Engineer: A histidine stands out at this site, on a helix of the target, a bacterial RNA-binding S4 domain-containing protein.

The target sequence is: MRLDVWLSKVCLVRSRSQAKAGCHSGKILLGDAPVKESHELRPGEELTLIFPQRELRLRVLDIPAGNVARRDAPSYYALLGERTLPREF

The starting minibinder, 84 residues long, is: SYNMRRVRELIEEAIRLAREFKRQGGRSFFLALRIYQLIDRAAEELGIEDEDDRAEFADRAFDYAMDPDPHPGFIEWAREKFAQ

Co-folded model of the target and the binder:
């Protein structure tokens, strides 16, 4: 499954456009390297999501076969760390 | 029928934003998001509803907007595939 689709299905971004923008601006990392939004995501891969006020580190646990209910979305990844980032002026 | 004039206008604006995005070092999430929003509007003008077609259009449009020496093949491809 494409990275941008997975992020949207498991409710880590609000849209595929947000995922694509994150990838192309260096805010989404696979391990410690930038990744394309078209990357075929596999279980066991680790992601860092750097959004304006928030940094998440996670491990992919599973790839959904279809739509994911919002309450079930956290079962698809293990949250390894979360940090709230201060907003600059 | 499809409005290729409007599609071309949206893509030209995306190109202008892509130049600014590159000038800022390719790190502005806001500019990257605006580029994709313009591309999504262009896909809407072409009536593209299929998710795989939307993804392919978005990938090619972004690459075209970011290309320092763009080949006109993107516009011709989009017209041939979606505007006929």
């Amino acid at each position: 499954m494409r990275l941008d689709v997975w992020l949207s299905k498991v409710c880590l971004v609000r849209s595929r456009s947000q995922a694509k923008a994150g990838c192309h601006s260096g805010k989404i990392l696979l391990g410690d390297a930038p990744v394309k939004e078209s990357h075929e995501l596999r279980p066991g891969e680790e992601l860092t999501l750097i959004f304006p006020q928030r940094e998440l580190r996670l491990r992919v646990l599973d790839i959904p076969a279809g739509n994911v209910a919002r309450r079930d979305a956290p079962s698809y990844y293990a949250l390894l760390g979360e940090r709230t980032l201060p907003r600059e002026f | 029928s499809y409005n290729m004039r409007r599609v071309r206008e949206l893509i030209e604006e995306a190109i202008r934003l892509a130049r600014e995005f590159k000038r800022q070092g390719g790190r502005s999430f806001f500019l990257a998001l605006r580029i994709y929003q313009l591309i999504d509007r262009a896909a809407e003008e072409l009536g593209i509803e299929d998710e795989d077609d939307r993804a392919e259009f978005a990938d090619r449009a972004f690459d075209y907007a970011m290309d320092p020496d763009p080949h006109p093949g993107f516009i011709e491809w989009a017209r041939e595939k979606f505007a006929q």

Analyst: That histidine is His24. The binder's second helix lies along the target from Ser17 to His24, flanked by the first and third. Every structure and outcome here is a computed prediction, with no measurement behind it.

Engineer: With valine in place of the binder's Ala32, is binding tighter or looser?

Analyst: Far looser, by prediction. Ala32, in the second helix, rests against the target's Ala21, whereas the valine variant has no reliable bound arrangement. There is probably too little room for a branched side chain.

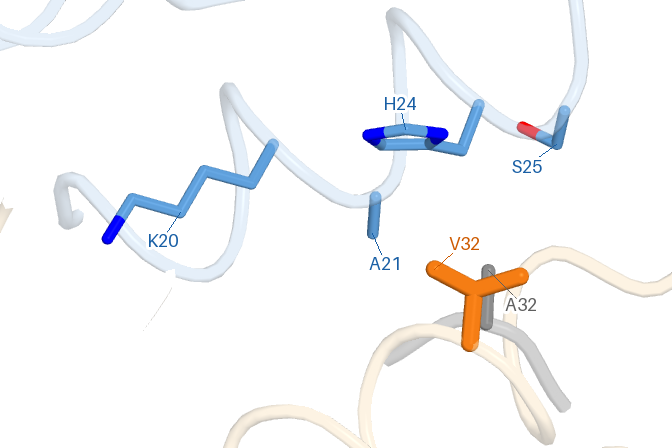
Valine in place of Ala32 near the target's Ala21, His24 and Ser25, with the old side chain gray, the new one orange and target residues blue. The close-ups each come from a single predicted structure, whose polar contacts are dashed; the discussion ignores those that don't recur across predictions.

Engineer: Does alanine in place of Pro72 cost any grip?

Analyst: No, the predicted grip is about the same. Neither residue makes lasting contact with the target from this loop, and proline stays.

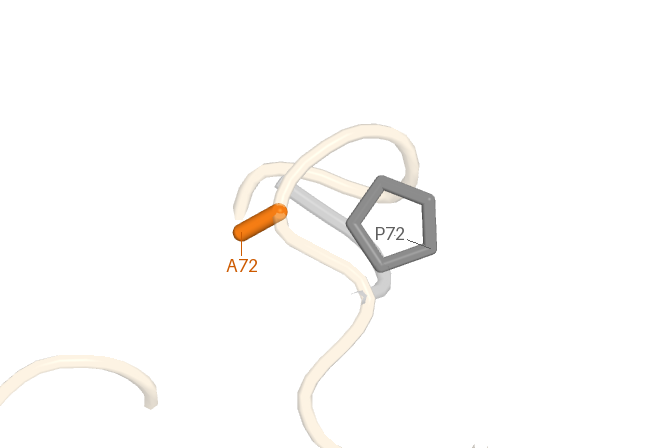
Alanine in place of Pro72, with no target residue close enough to draw.

Engineer: Good or bad for binding: lysine in place of Gly26?

Analyst: Good, in the prediction, and this variant becomes the working design. Both residues only graze the target's His24 and Ser25 from a loop, so the contacts don't explain the gain.

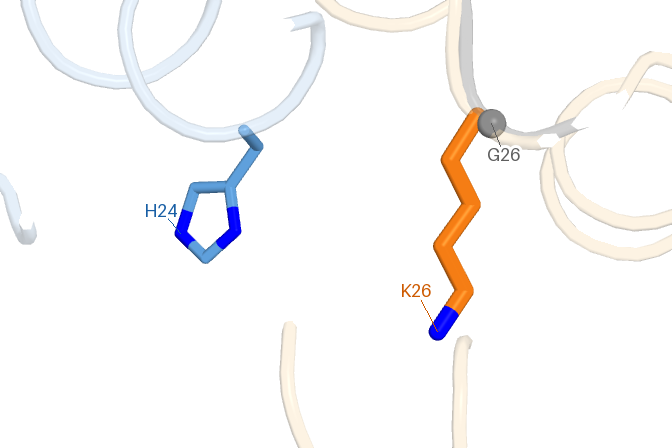
Lysine in place of Gly26, beside the target's His24.

Engineer: How does glutamate in place of Ala32 fare against that working design?

Analyst: Much worse, as modelled. Alanine's fit against the target's Ala21 gives way to an uncertain placement of the binder. A long, charged side chain seems ill suited to that small nonpolar contact.

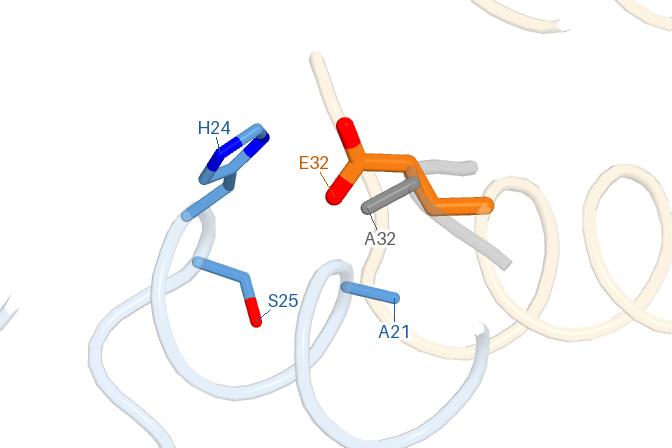
Glutamate in place of Ala32, near the target's Ala21, His24 and Ser25.

Engineer: Does tryptophan in place of Phe62 match, exceed or fall short of the working design?

Analyst: It is predicted to fall far short. Phe62, in the third helix, leans on the target's His24. Tryptophan keeps that contact and adds a hydrogen bond to it. But the binder's Phe21, Arg27 and Leu33 lose contacts with the target's Ser25, Lys27 and Gln18, respectively, so the larger ring may unseat the rest of the interface.

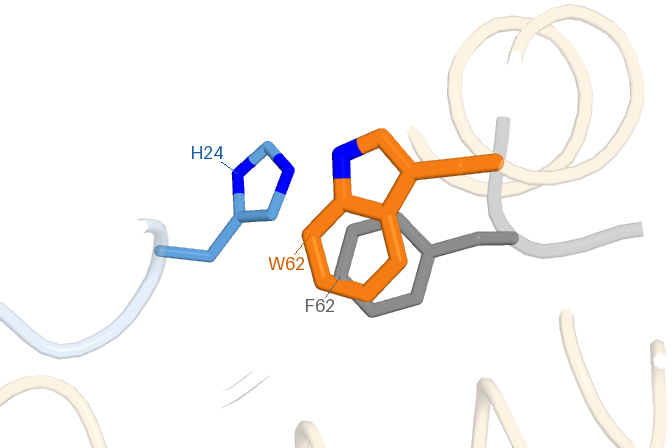
Tryptophan in place of Phe62, with the target's His24.

Engineer: Is binding tighter or looser with serine in place of Ala55?

Analyst: Tighter, the prediction says, so serine joins Lys26 in the working design. Alanine, in the third helix, only brushes the target's Arg16. Serine hydrogen-bonds to both Arg16 and Lys20, and the binder's Ala58 now settles against Lys20. A hydroxyl plausibly suits these basic residues because it accepts hydrogen bonds while adding little bulk.

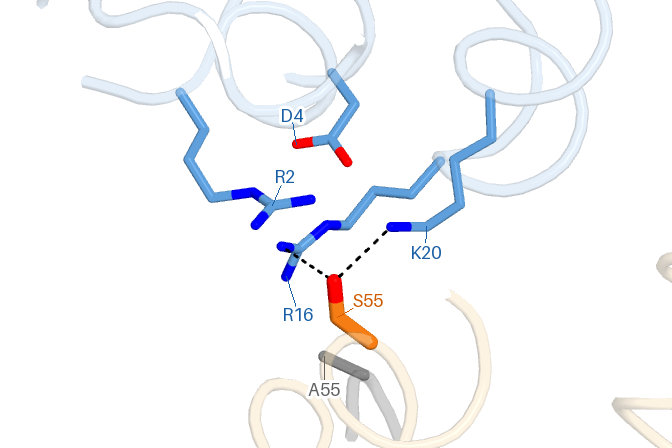
Serine in place of Ala55, with the target's Arg2, Asp4, Arg16 and Lys20.

Engineer: Would glutamine in place of Arg54 loosen the grip?

Analyst: Yes, the computed grip loosens sharply. Neither side chain holds the target from this third-helix position, yet the binder shifts, parting its Phe21 from the target's Ser25 and its Leu33 from Gln18. Arginine may support the binder's own shape, though the contacts don't show how.

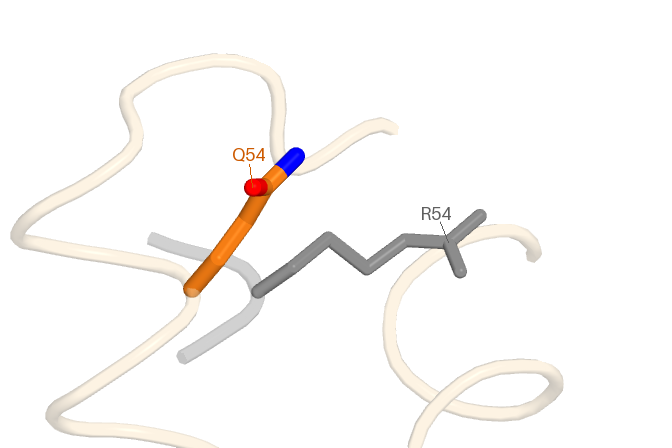
Glutamine in place of Arg54, with no target residue near enough to show.

Engineer: Is isoleucine in place of Ala32 good or bad?

Analyst: Very bad for predicted binding. Isoleucine reaches beyond the target's Ala21 to His24 and Ser25, and the binder's Arg27 gains a hydrogen bond to the His24 backbone. However, the binder's Phe21 loses both His24 and Ser25. The added bulk appears to displace a more useful contact.

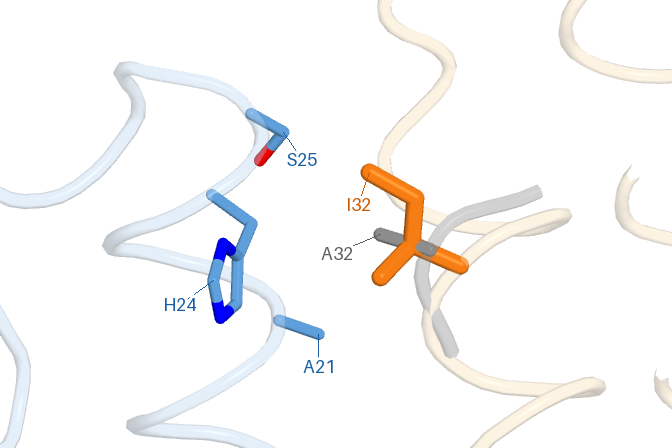
Isoleucine in place of Ala32, against the target's Ala21, His24 and Ser25.

Engineer: How does tryptophan in place of Phe62 fare now that Ser55 is present?

Analyst: Far worse than the working design, again by prediction. Where phenylalanine rests on the target's His24, tryptophan now yields no dependable complex, consistent with an oversized ring.

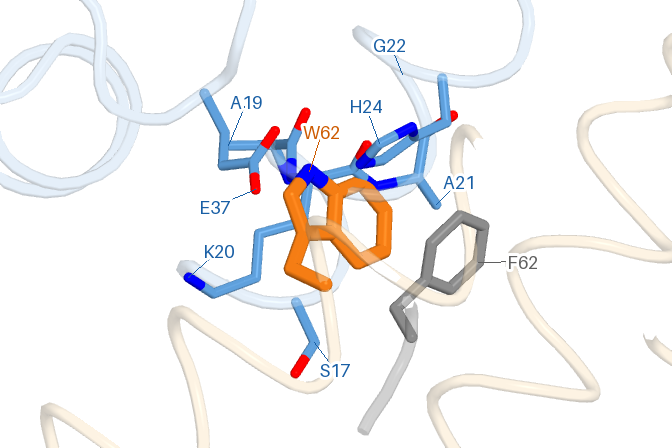
Tryptophan in place of Phe62, laid onto the earlier design's pose near the target's Lys20, Ala21, His24 and Glu37.

Engineer: Does lysine in place of Leu33 retain the working design's binding?

Analyst: No, it is expected to fall far short. Leucine, in the second helix, covers the target's Gln18 and Ala21, but with lysine the binder has no convincing position. Its positive charge may be unwelcome on a target face rich in arginine and lysine.

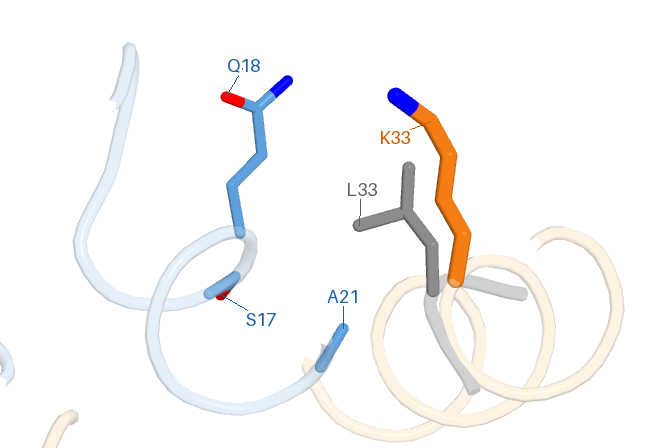
Lysine in place of Leu33, overlaid on the earlier design's pose by the target's Ser17, Gln18 and Ala21.

Engineer: And glutamate in place of Leu33, tighter or looser?

Analyst: Neither; it is predicted to bind about as well, and leucine stays. Glutamate trades leucine's packing for a salt bridge with the target's Arg14 and a hydrogen bond to Gln18, while the binder's Phe21 loses His24. These changes seem to cancel, and the contrast with lysine suggests that the sign of the charge matters.

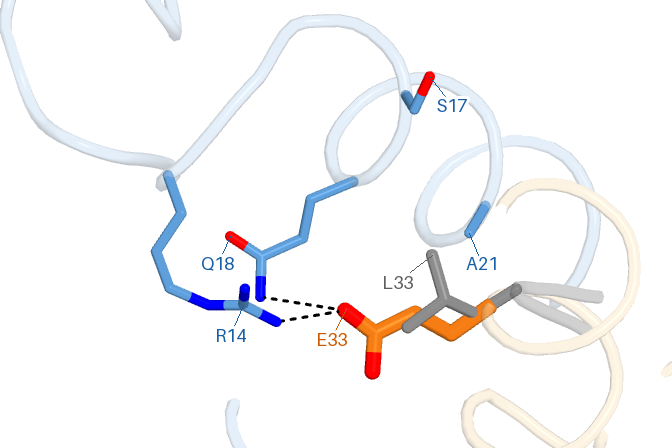
Glutamate in place of Leu33, with the target's Arg14, Ser17, Gln18 and Ala21.

Engineer: Would the binder lose grip with aspartate in place of Ala32?

Analyst: Yes, a great deal, as modelled. Alanine's contact with the target's Ala21 is replaced by no trustworthy fit. Though shorter than glutamate, aspartate presumably still forces bulk and charge into a tight space.

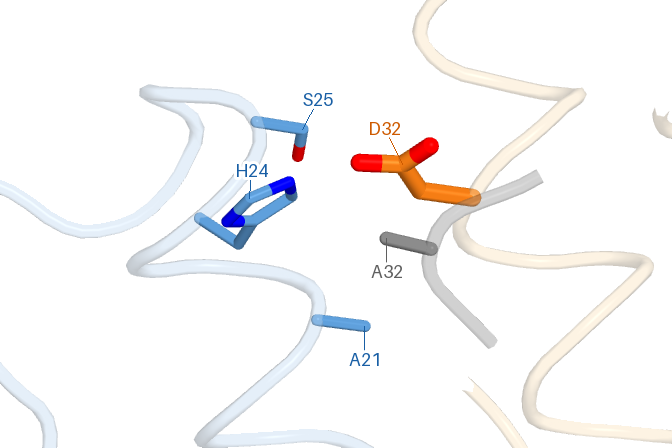
Aspartate in place of Ala32, near the target's Ala21, His24 and Ser25.

Engineer: Good or bad: glutamine in place of Asp59?

Analyst: Bad, according to the prediction. Aspartate, in the third helix, forms salt bridges with the target's Arg2 and Lys20, despite the nearby acids Asp4 and Glu37. Glutamine holds none of them. The binder's Ser55 and Ala58 also release Lys20, and its Phe21 leaves His24. A new salt bridge from the binder's Glu51 to Arg16 apparently cannot compensate.

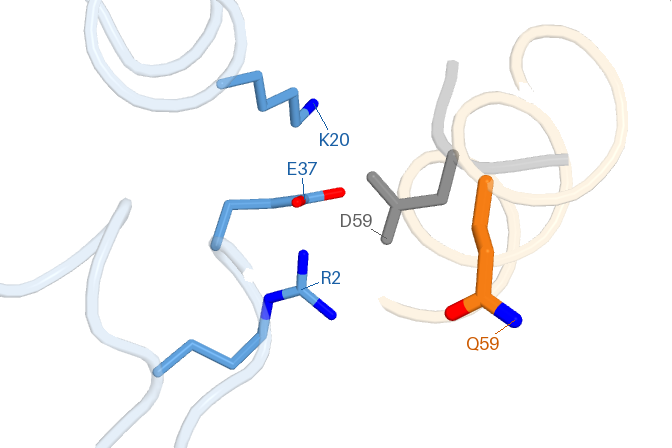
Glutamine in place of Asp59, with the target's Arg2, Lys20 and Glu37.

Engineer: How does the variant with lysine in place of Ala32 fare?

Analyst: Its predicted binding is much worse. Alanine sits against the target's Ala21, while lysine leaves the complex ill defined. With nonpolar, acidic and basic swaps all doing badly here, size is the likely common cause.

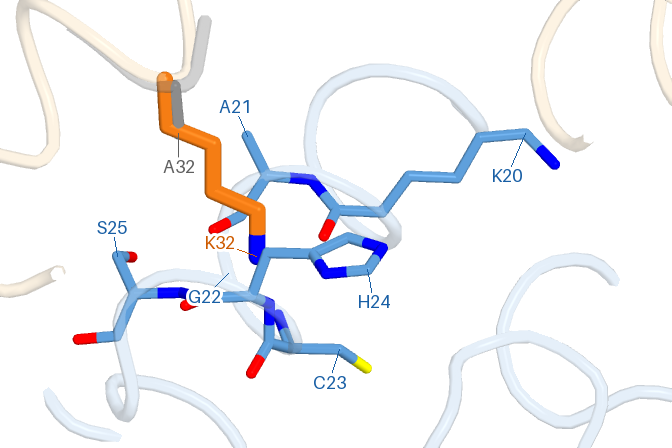
Lysine in place of Ala32, superposed on the earlier design's pose near the target's Ala21, His24 and Ser25.

Engineer: Does asparagine in place of Glu51 keep, beat or trail the working design's binding?

Analyst: It trails badly in the prediction. Glutamate, in the third helix, lies against the target's Arg16, and asparagine makes no stable contact. It may be too short to reach, though one lost contact hardly accounts for so large a drop.

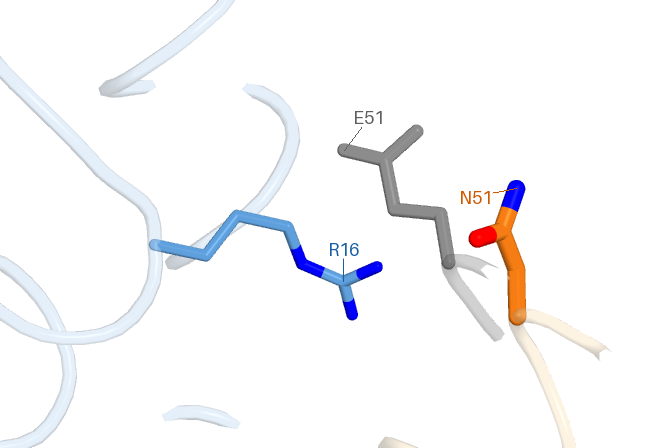
Asparagine in place of Glu51, near the target's Arg16.

Engineer: Is binding tighter or looser with glutamate in place of Lys26?

Analyst: About equal, as computed, so lysine stays. Both skim the target's His24 and Ser25, and lysine also skims its Gly26. Since either charge serves, the earlier gain may come from replacing a flexible glycine in the binder's loop.

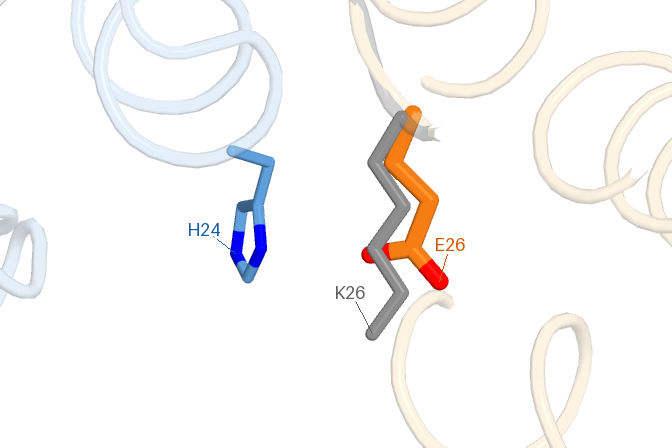
Glutamate in place of Lys26, beside the target's His24.

Engineer: Does glycine in place of Tyr36 weaken the hold?

Analyst: Yes, the predicted hold is far weaker. From the second helix, tyrosine spans the target's Lys20, Ala21 and His24 and hydrogen-bonds to the histidine. Glycine does none of this, and the binder's Ser55, Ala58 and Asp59 all lose their links to Lys20. Its Leu33 picks up Ser17 and its Glu51 pairs with Arg16, but these seem poor substitutes for a ring that may hold Lys20 in position.

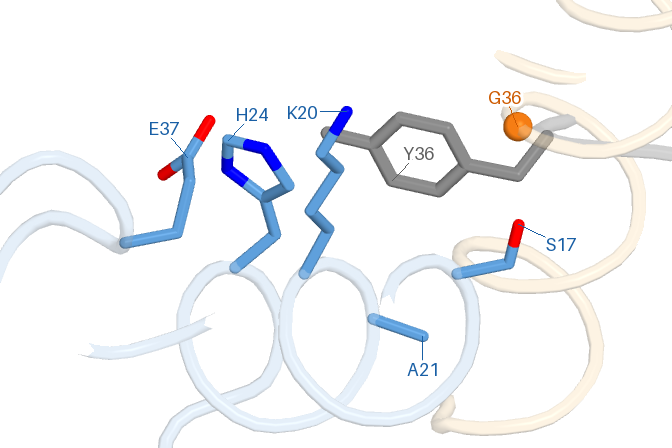
Glycine in place of Tyr36, with the target's Lys20, Ala21 and His24.

Engineer: Good or bad for binding: tyrosine in place of Phe62?

Analyst: Bad, as predicted, though less so than tryptophan. The ring still meets the target's His24, but the binder's Phe21 loses that histidine, and its Ser55 and Ala58 lose Lys20. Even an added hydroxyl seems to disturb the fit.

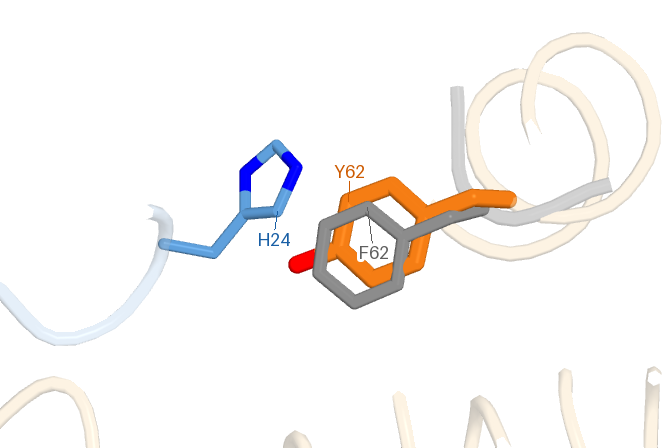
Tyrosine in place of Phe62, against the target's His24.

Engineer: How does arginine in place of Glu51 fare?

Analyst: About equally in the prediction, and glutamate stays. Packing against the target's Arg16 gives way to two positive charges close together, with no evident penalty. Given the asparagine result, a long, helix-friendly side chain may matter more here than charge.

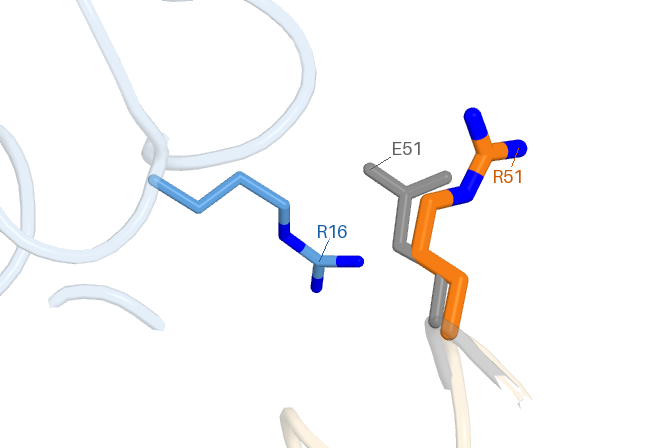
Arginine in place of Glu51, near the target's Arg16.

Engineer: Which design comes out best overall?

Analyst: The one with lysine in place of Gly26 and serine in place of Ala55. It is predicted to bind far better than the start, with a confidently modelled interface.

Its sequence is: SYNMRRVRELIEEAIRLAREFKRQGKRSFFLALRIYQLIDRAAEELGIEDEDDRSEFADRAFDYAMDPDPHPGFIEWAREKFAQ

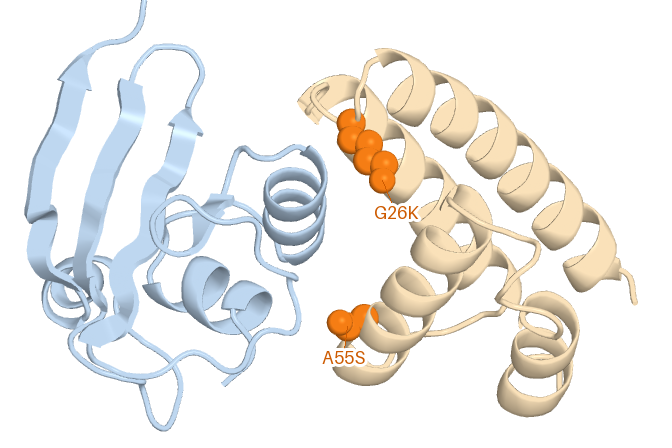
The whole final complex, with the target pale blue, the binder pale orange and the side chains that differ from the start as orange spheres.

Engineer: What does this target want from a binder?

Analyst: The predictions favor a tiny side chain at binder position 32, against the target's Ala21, with aromatic rings around it. The binder's Tyr36 covers Lys20 through His24, and its Phe62 and Phe21 also meet His24. Its Phe29 lies over Gln18, Ala21 and Gly22, and its Asp40 bonds to Ser17, though no swap tests Phe21, Phe29 or Asp40.

For the target's basic Arg2, Arg16 and Lys20, they favor oxygen-bearing partners: the binder's Ser55 and Asp59, alongside an untested Asp52. Elsewhere in the binder, position 33 accepts leucine or glutamate, 51 a long side chain, and 26 either charge in preference to glycine.

They argue against enlarging Ala32 or Phe62, stripping away Tyr36, neutralizing Asp59, shortening Glu51 or putting lysine at 33. Arg54 is also worth keeping, even without a steady contact to the target.